Shaping a nanobody against RaiA

The surface that this nanobody covers on ribosome-associated translation inhibitor RaiA, from a Lentisphaerota bacterium, has a mixed character. Loops present positively charged lysine and arginine side chains beside a valine and a proline, while a neighboring helix contributes histidine, lysine, leucine and tyrosine. Every structure and binding effect described here is inferred by computation, not measured.

Target sequence: MQIEVTARHVSVNAELQARAQAKAEALLKEFPKIEHIHIVLDRERSMYVVEYAVQHKRVPIINGSDTNENMITASDNAYNKVWSQLRKHYDKLYGFHRERSTIREPNA

Starting nanobody: EVQLVESGGGLVQAGGSLRLSCAASGSLASIEIAGWYRQAPGKQRVVVASINSKGSTVYSNSVKGRFTISRDNAKNTVYLQMNSLKPEDTAVYYCWLEDASDNDYWGQGTQVTVSS

This is the structural model for those sequences.
Amino acid sequence: MQIEVTARHVSVNAELQARAQAKAEALLKEFPKIEHIHIVLDRERSMYVVEYAVQHKRVPIINGSDTNENMITASDNAYNKVWSQLRKHYDKLYGFHRERSTIREPNA
Amino acid sequence: EVQLVESGGGLVQAGGSLRLSCAASGSLASIEIAGWYRQAPGKQRVVVASINSKGSTVYSNSVKGRFTISRDNAKNTVYLQMNSLKPEDTAVYYCWLEDASDNDYWGQGTQVTVSS
């Protein structure tokens, strides 16, 4: 199990690193059998670029990226793109076996 | 003790076709999910195609429309039909099976070389 965060043309502070790590850990928890997650944090001129690359045992490698003037927004958008692709492929291969057996706790 | 026997690899000209087979030798309860990976020189291993016990399939974008994964449940065998082969398809192809008890089984890999 590996999580890798790479910074290019940006300074990565402890908070940004921790946020990226937490996003990767959330993916691992939701989608068993992920083998590697690589997050690239980059800057091109005045814009931030965030890219996720996810390697899963049963699903073709999934990439998602976004460009935004705000790094947090770029990161969240890239995450959502990868999450959506993972959900689609995962449900196609595993069906709803796990979903039907899971009891969701209410948020209150 | 279960072994996966891969066959069908080899050398082929661009535009040609190959059919890979992956058969389990030994006892298996059933194949729940099966797939093919490939690893080109200097690259990481990636999933090419996967198929579940109900016949649902997932393909990488680079092979969609050219490769077809299928399975014969009675024989515990998984196939990968590779058409319109390109030099970039050159790699070692590995099959993988997950049985009903969540056990993983791996093939030794078979070389596919596509020449122009």

Residues are numbered sequentially along each chain, not by an antibody scheme. Of the binder's recognition loops, CDR1 meets target Tyr94, CDR2 lies against target Lys92 and Leu93, and the acidic CDR3 faces target Lys33, Lys57 and Arg58. Each variant is built on the running best, initially the starting design, and every swap is in the binder.

The first variant puts tyrosine in place of Ile33, which rests against target Tyr94, and lysine in place of Ser50, which touches target Leu93 and hydrogen-bonds to the backbone of Arg58. It ranks lower. No reliable binding arrangement emerges, so new contacts cannot be read, but lysine may be too long for the serine's space.

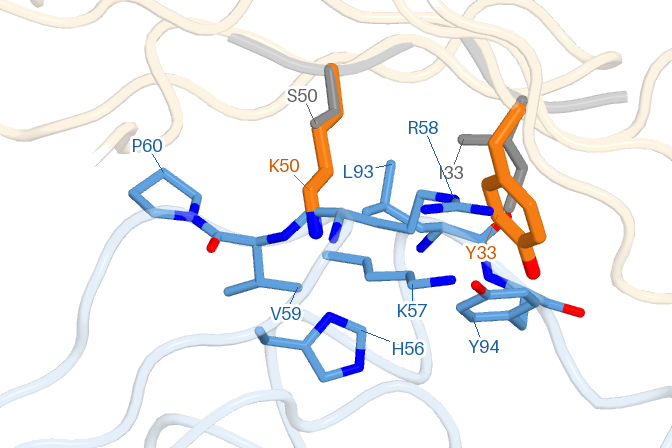
Tyr33 and Lys50 overlaid on the earlier pose near target Arg58, Leu93 and Tyr94, with old side chains gray, new ones orange and target residues blue. Each close-up shows one of several predicted models, with close polar atoms joined by dashes; some don't hold up in repeat predictions, and the text doesn't count them.

Next come asparagine in place of Ile33, the neighbor of target Tyr94, and tryptophan in place of Asn52, which hydrogen-bonds to the backbone of target Lys92 and Leu93. The modelled interaction gets weaker, and the binder's placement is uncertain. A bulky indole probably cannot reproduce the bonds of a small amide.

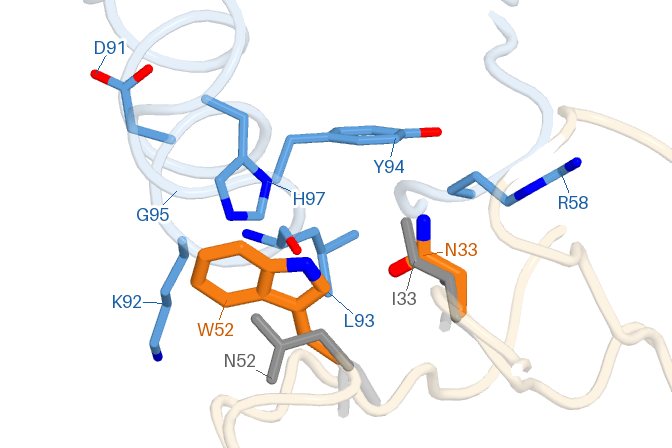
Asn33 and Trp52 overlaid near target Lys92, Leu93 and Tyr94.

The same helix-facing positions then receive methionine in place of Ile33 and tyrosine in place of Asn52. This variant underperforms in silico and yields no dependable complex. Methionine keeps position 33 hydrophobic, which casts suspicion on the lost asparagine, although neither swap is tested alone.

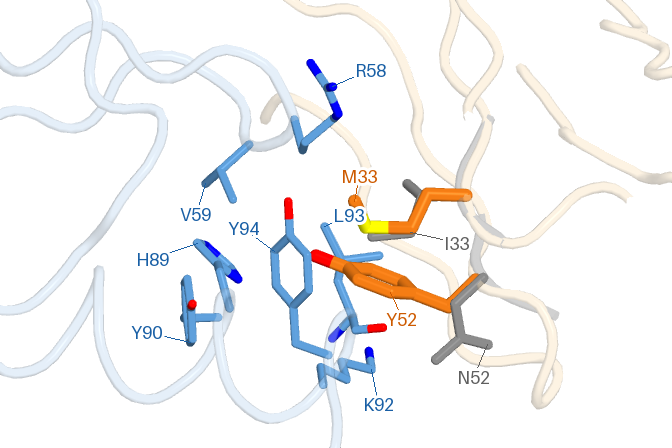
Met33 and Tyr52 overlaid near target Lys92, Leu93 and Tyr94.

Another variant has tryptophan in place of Ile33, beside target Tyr94, and glutamine in place of Ser50, beside target Arg58 and Leu93. It ranks lower, with no clear docking geometry. Both side chains grow, so crowding is a plausible cause.

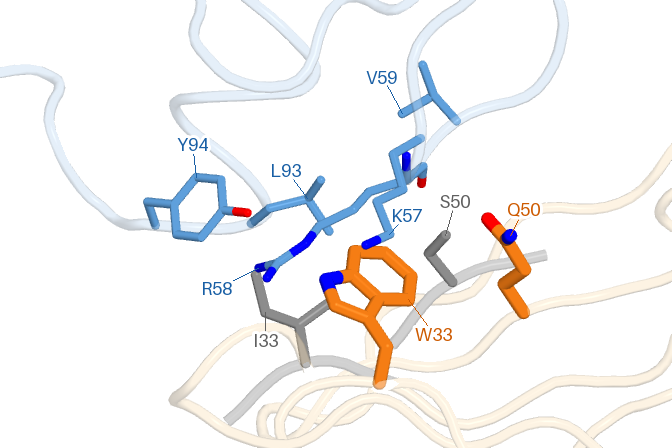
The swaps to Trp33 and Gln50, with target Arg58, Leu93 and Tyr94.

Histidine in place of Ile33, which touches target Tyr94, is then paired with isoleucine in place of Val58, a CDR2 residue nestled among target Pro60, His89, Lys92 and Leu93. The modelled interaction weakens, and the contacts cannot be trusted. Histidine may be too polar for its position, or the valine's niche too tight for another carbon.

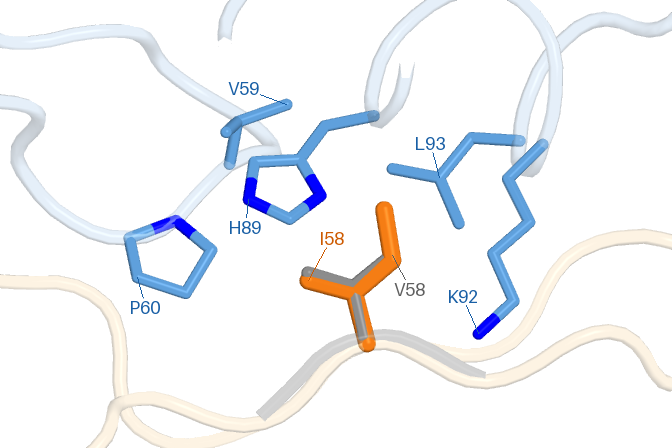
Ile58 overlaid among target Pro60, His89, Lys92 and Leu93.

Within CDR2, arginine goes in place of Asn52, which bonds to the target helix backbone, and histidine in place of Tyr59, which grazes target Pro60. The result ranks below the running best and has no settled orientation. Asparagine has more to lose, making its replacement the likelier cause.

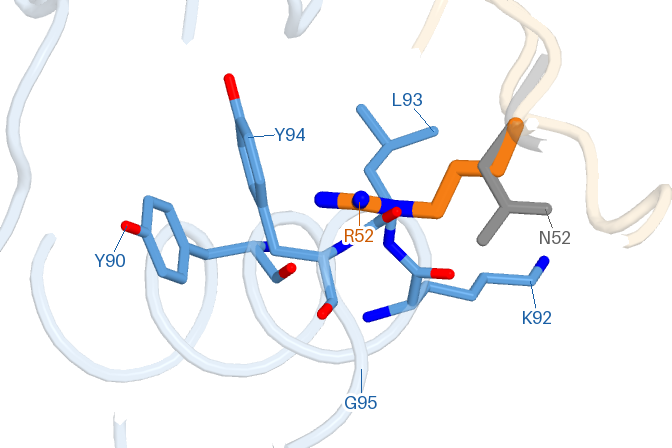
Arg52 overlaid near target Lys92, Leu93 and Tyr94.

The next variant carries tyrosine in place of Ser50, the partner of target Arg58's backbone, and glutamine in place of Asp102, which forms a salt bridge with target Lys33. It underperforms in silico. With no credible structure to inspect, one can only suggest that the ring overfills position 50 or that the lost charge matters.

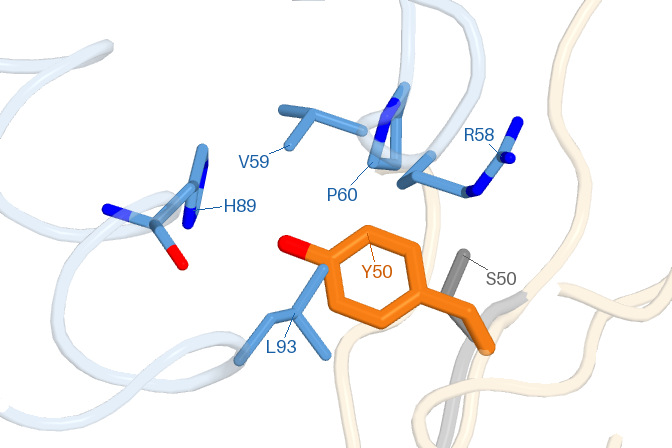
Tyr50 overlaid near target Arg58, Val59 and Leu93.

Aspartate in place of Val58, next to target Pro60 and Leu93, comes with tryptophan in place of Glu98, which pairs with target Lys33 and Arg58. The variant ranks lower, and its binding mode is unresolved. Either burying a charge or removing salt bridges could be costly.

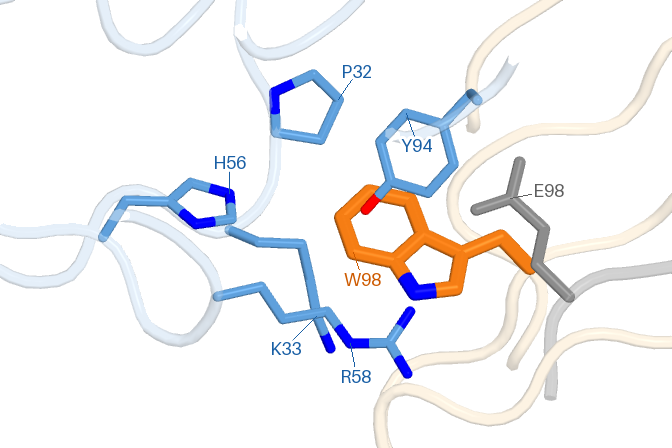
The swap to Trp98, with target Lys33, Arg58 and Tyr94.

Leucine now goes in place of Ile33, against target Tyr94, and alanine in place of Thr57, whose backbone hydrogen-bonds to target Lys92. The modelled interaction gets stronger, and both swaps enter the running best. Leu33 reaches target Leu93 as well as Tyr94, while Ala57 keeps the backbone bond, which needs no particular side chain. Leucine branches farther from the main chain than isoleucine and may fit the helix better, though alanine could also contribute.

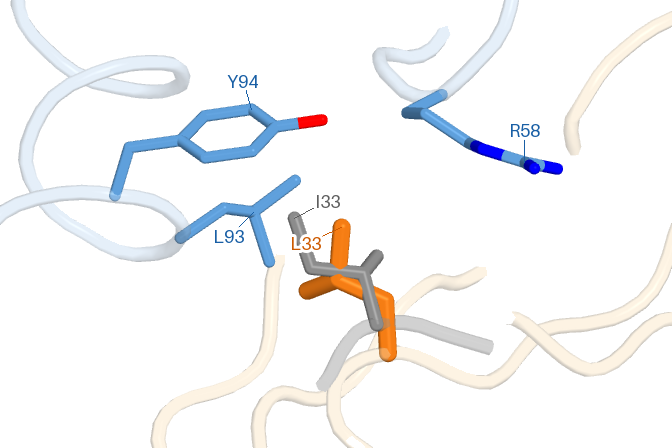
The swap to Leu33, with target Arg58, Leu93 and Tyr94.

In CDR3, tyrosine goes in place of Leu97, which has no lasting target contact, and aspartate in place of Glu98, the partner of target Lys33 and Arg58. This variant ranks higher, and both swaps are carried forward. Tyr97 only brushes target Arg58, and Asp98 keeps the salt bridge to Arg58 but not to Lys33. These contacts do not explain the gain.

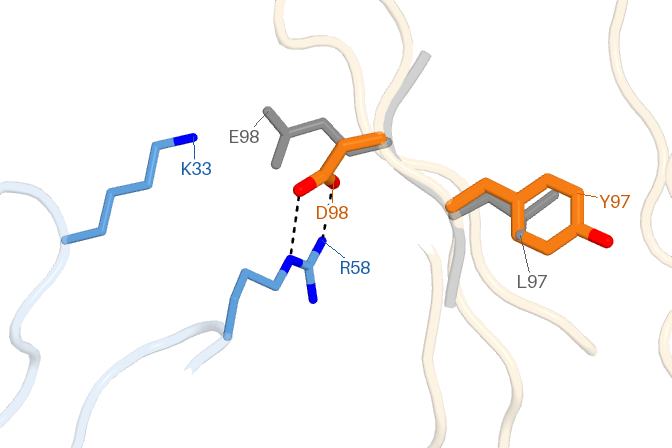
The swaps to Tyr97 and Asp98, with target Lys33 and Arg58.

Isoleucine in place of Ser50, which bonds to target Arg58's backbone, is combined with glutamate in place of Asp102, which pairs with target Lys33. The modelled interaction gets much weaker, leaving no trustworthy arrangement. Glutamate preserves the charge, so the likelier problem is a branched side chain at position 50 that lacks serine's hydroxyl.

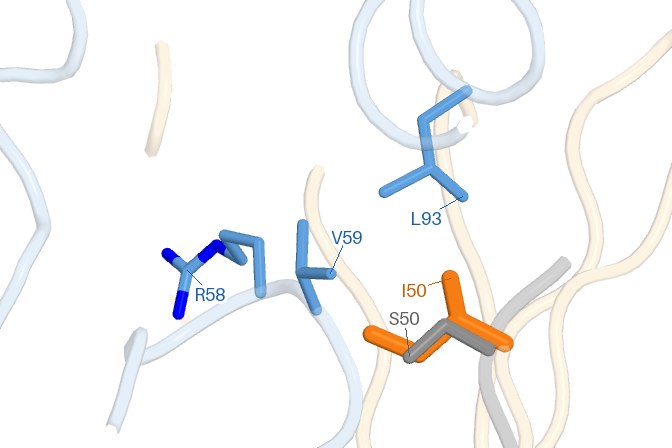
The swap to Ile50, with target Arg58, Val59 and Leu93.

The following variant has valine in place of Tyr97, which skims target Arg58, and tyrosine in place of Asp104, which forms salt bridges with target Lys57 and Arg58. It ranks far lower and cannot be placed reliably. Removing an acid from this basic loop's surroundings is a plausible reason, though valine may share responsibility.

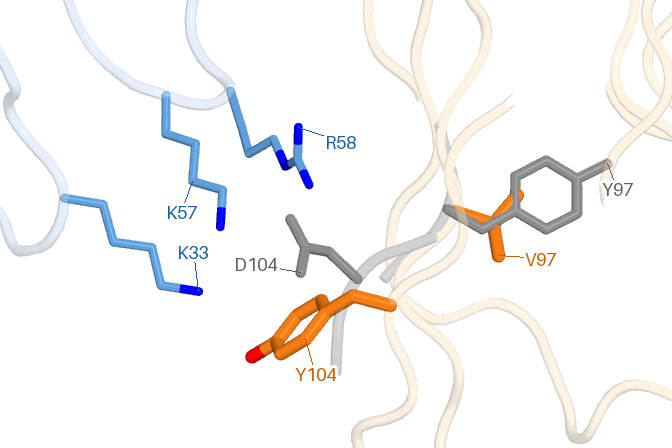
Val97 and Tyr104 overlaid near target Lys33, Lys57 and Arg58.

Aspartate then goes in place of Ser56, which in the running best hydrogen-bonds to target Lys92's backbone, and serine in place of Trp96, which lies against target Arg58. The pair outperforms the running best in silico and is kept. Asp56 rests against target Lys92 without a salt bridge, and Ser96 hydrogen-bonds to target Arg58 through both backbone and side chain. The neighbors adjust too: Ser50 gains packing against target Arg58, while Leu33 loses its contact and Asp104 its salt bridge with that arginine. At target Lys57, Asp98 gains a salt bridge and Asp104 gains packing. Removing the large ring may let the arginine settle into a more polar site, but the effects of the two swaps cannot be separated.

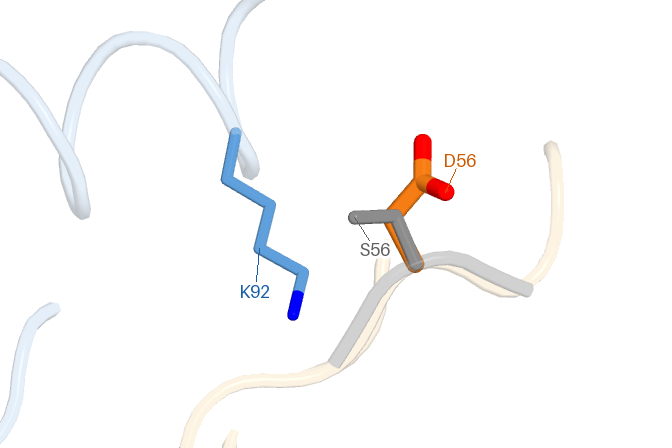
The swap to Asp56, with target Lys92.

Glutamate in place of Tyr97, at the fringe of target Arg58, accompanies glutamine in place of Asp102, the partner of target Lys33. The ranking is about level, and the running best stays. Glu97 still only grazes the arginine, and Gln102 holds no steady contact. The bridge to target Lys33 may be dispensable, or the new acid may compensate by preserving overall charge.

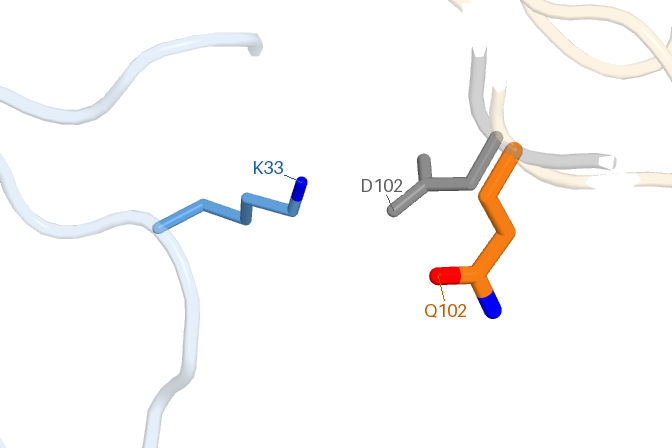
The swap to Gln102, with target Lys33.

Next, leucine goes in place of Ala34, a CDR1 residue scarcely touching target Arg58, and alanine in place of Val58, which contacts target Pro60, His89, Lys92 and Leu93. The variant underperforms by a wide margin in silico. Leu34 remains marginal, while Ala58 no longer reaches target His89 or Lys92. Leu33 gains contact with target Arg58, and Asp98 a salt bridge with target Lys33, but apparently these cannot compensate. An underfilled niche at position 58 is the most visible explanation, although the larger residue at 34 may also hurt.

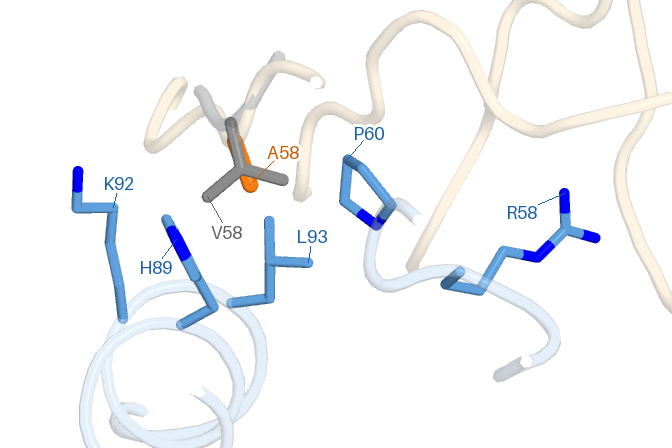
The swap to Ala58, with target Pro60, His89, Lys92 and Leu93.

Valine in place of Leu33, which leans on target Leu93 and Tyr94, is tried with leucine in place of Tyr97, near target Arg58. The modelled interaction is essentially unchanged, and neither swap is kept. Val33 touches target Arg58 and Tyr94 but not Leu93, and Leu97's backbone hydrogen-bonds to the arginine. The contacts gained and lost may roughly cancel.

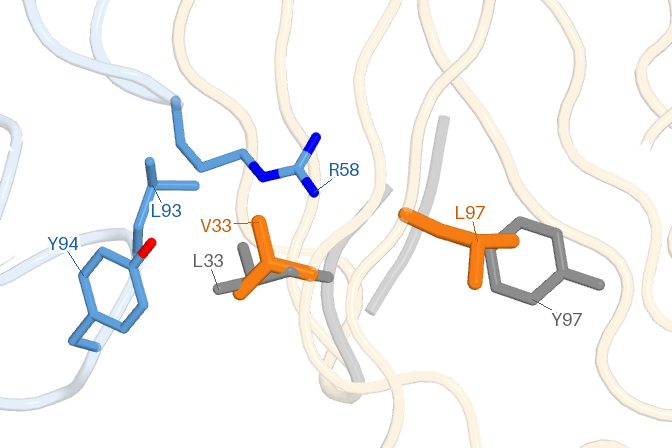
The swaps to Val33 and Leu97, with target Arg58, Leu93 and Tyr94.

Within CDR3, lysine goes in place of Ser96, which hydrogen-bonds to target Arg58, and serine in place of Asp98, which pairs with target Lys57 and Arg58. The modelled interaction gets far weaker, with no dependable geometry. Adding a positive charge while removing a negative one probably repels the target's basic loop.

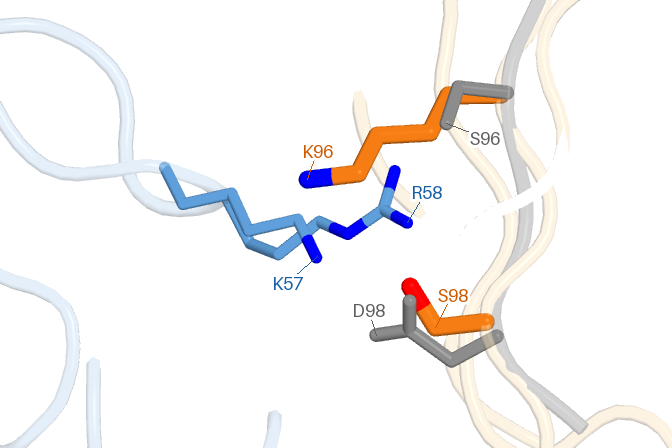
Lys96 and Ser98 overlaid near target Lys57 and Arg58.

Leucine in place of Tyr97, at the edge of target Arg58, appears again, now with tryptophan in place of Leu33, the neighbor of target Leu93 and Tyr94. This variant ranks far lower and finds no convincing fit, so the running best is unchanged. Only position 33 distinguishes it from the variant with Val33 and Leu97, which ranks about level. That implicates tryptophan, probably because its ring is too large.

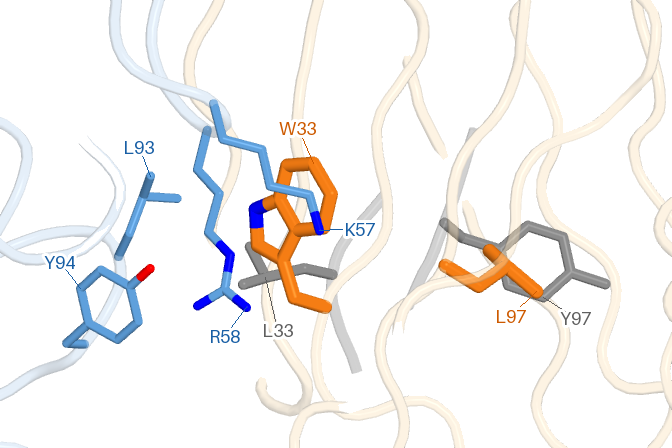
The swaps to Trp33 and Leu97, with target Arg58, Leu93 and Tyr94.

The overall best design carries Leu33, Asp56, Ala57, Ser96, Tyr97 and Asp98. It ranks far higher than the start, and its interface is predicted with confidence.

Final nanobody: EVQLVESGGGLVQAGGSLRLSCAASGSLASIELAGWYRQAPGKQRVVVASINSKGDAVYSNSVKGRFTISRDNAKNTVYLQMNSLKPEDTAVYYCSYDDASDNDYWGQGTQVTVSS

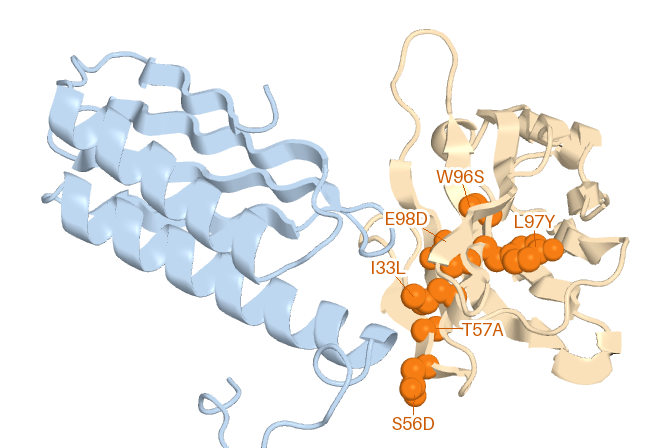
The whole final complex, with the target pale blue, the binder pale orange and side chains that differ from the start as orange spheres.

Against the target's helix and Pro60, the predictions favor moderately sized aliphatic side chains: leucine or valine at binder position 33 and valine at 58. They favor keeping the small, polar Ser50 and Asn52, which bond to the target's backbone, with framework residues Tyr37, Val47 and Ser60 supplying further contacts. Around target Lys57 and Arg58, they favor serine at binder position 96 and aspartates at 98 and 104, while 97 and 102 appear more tolerant. Since the swaps come in pairs, most individual assignments remain inferences, but the pattern argues against aromatic bulk at 33, larger residues at 50 or 52, resizing or charging 58, and making CDR3 less acidic where it meets the basic loop.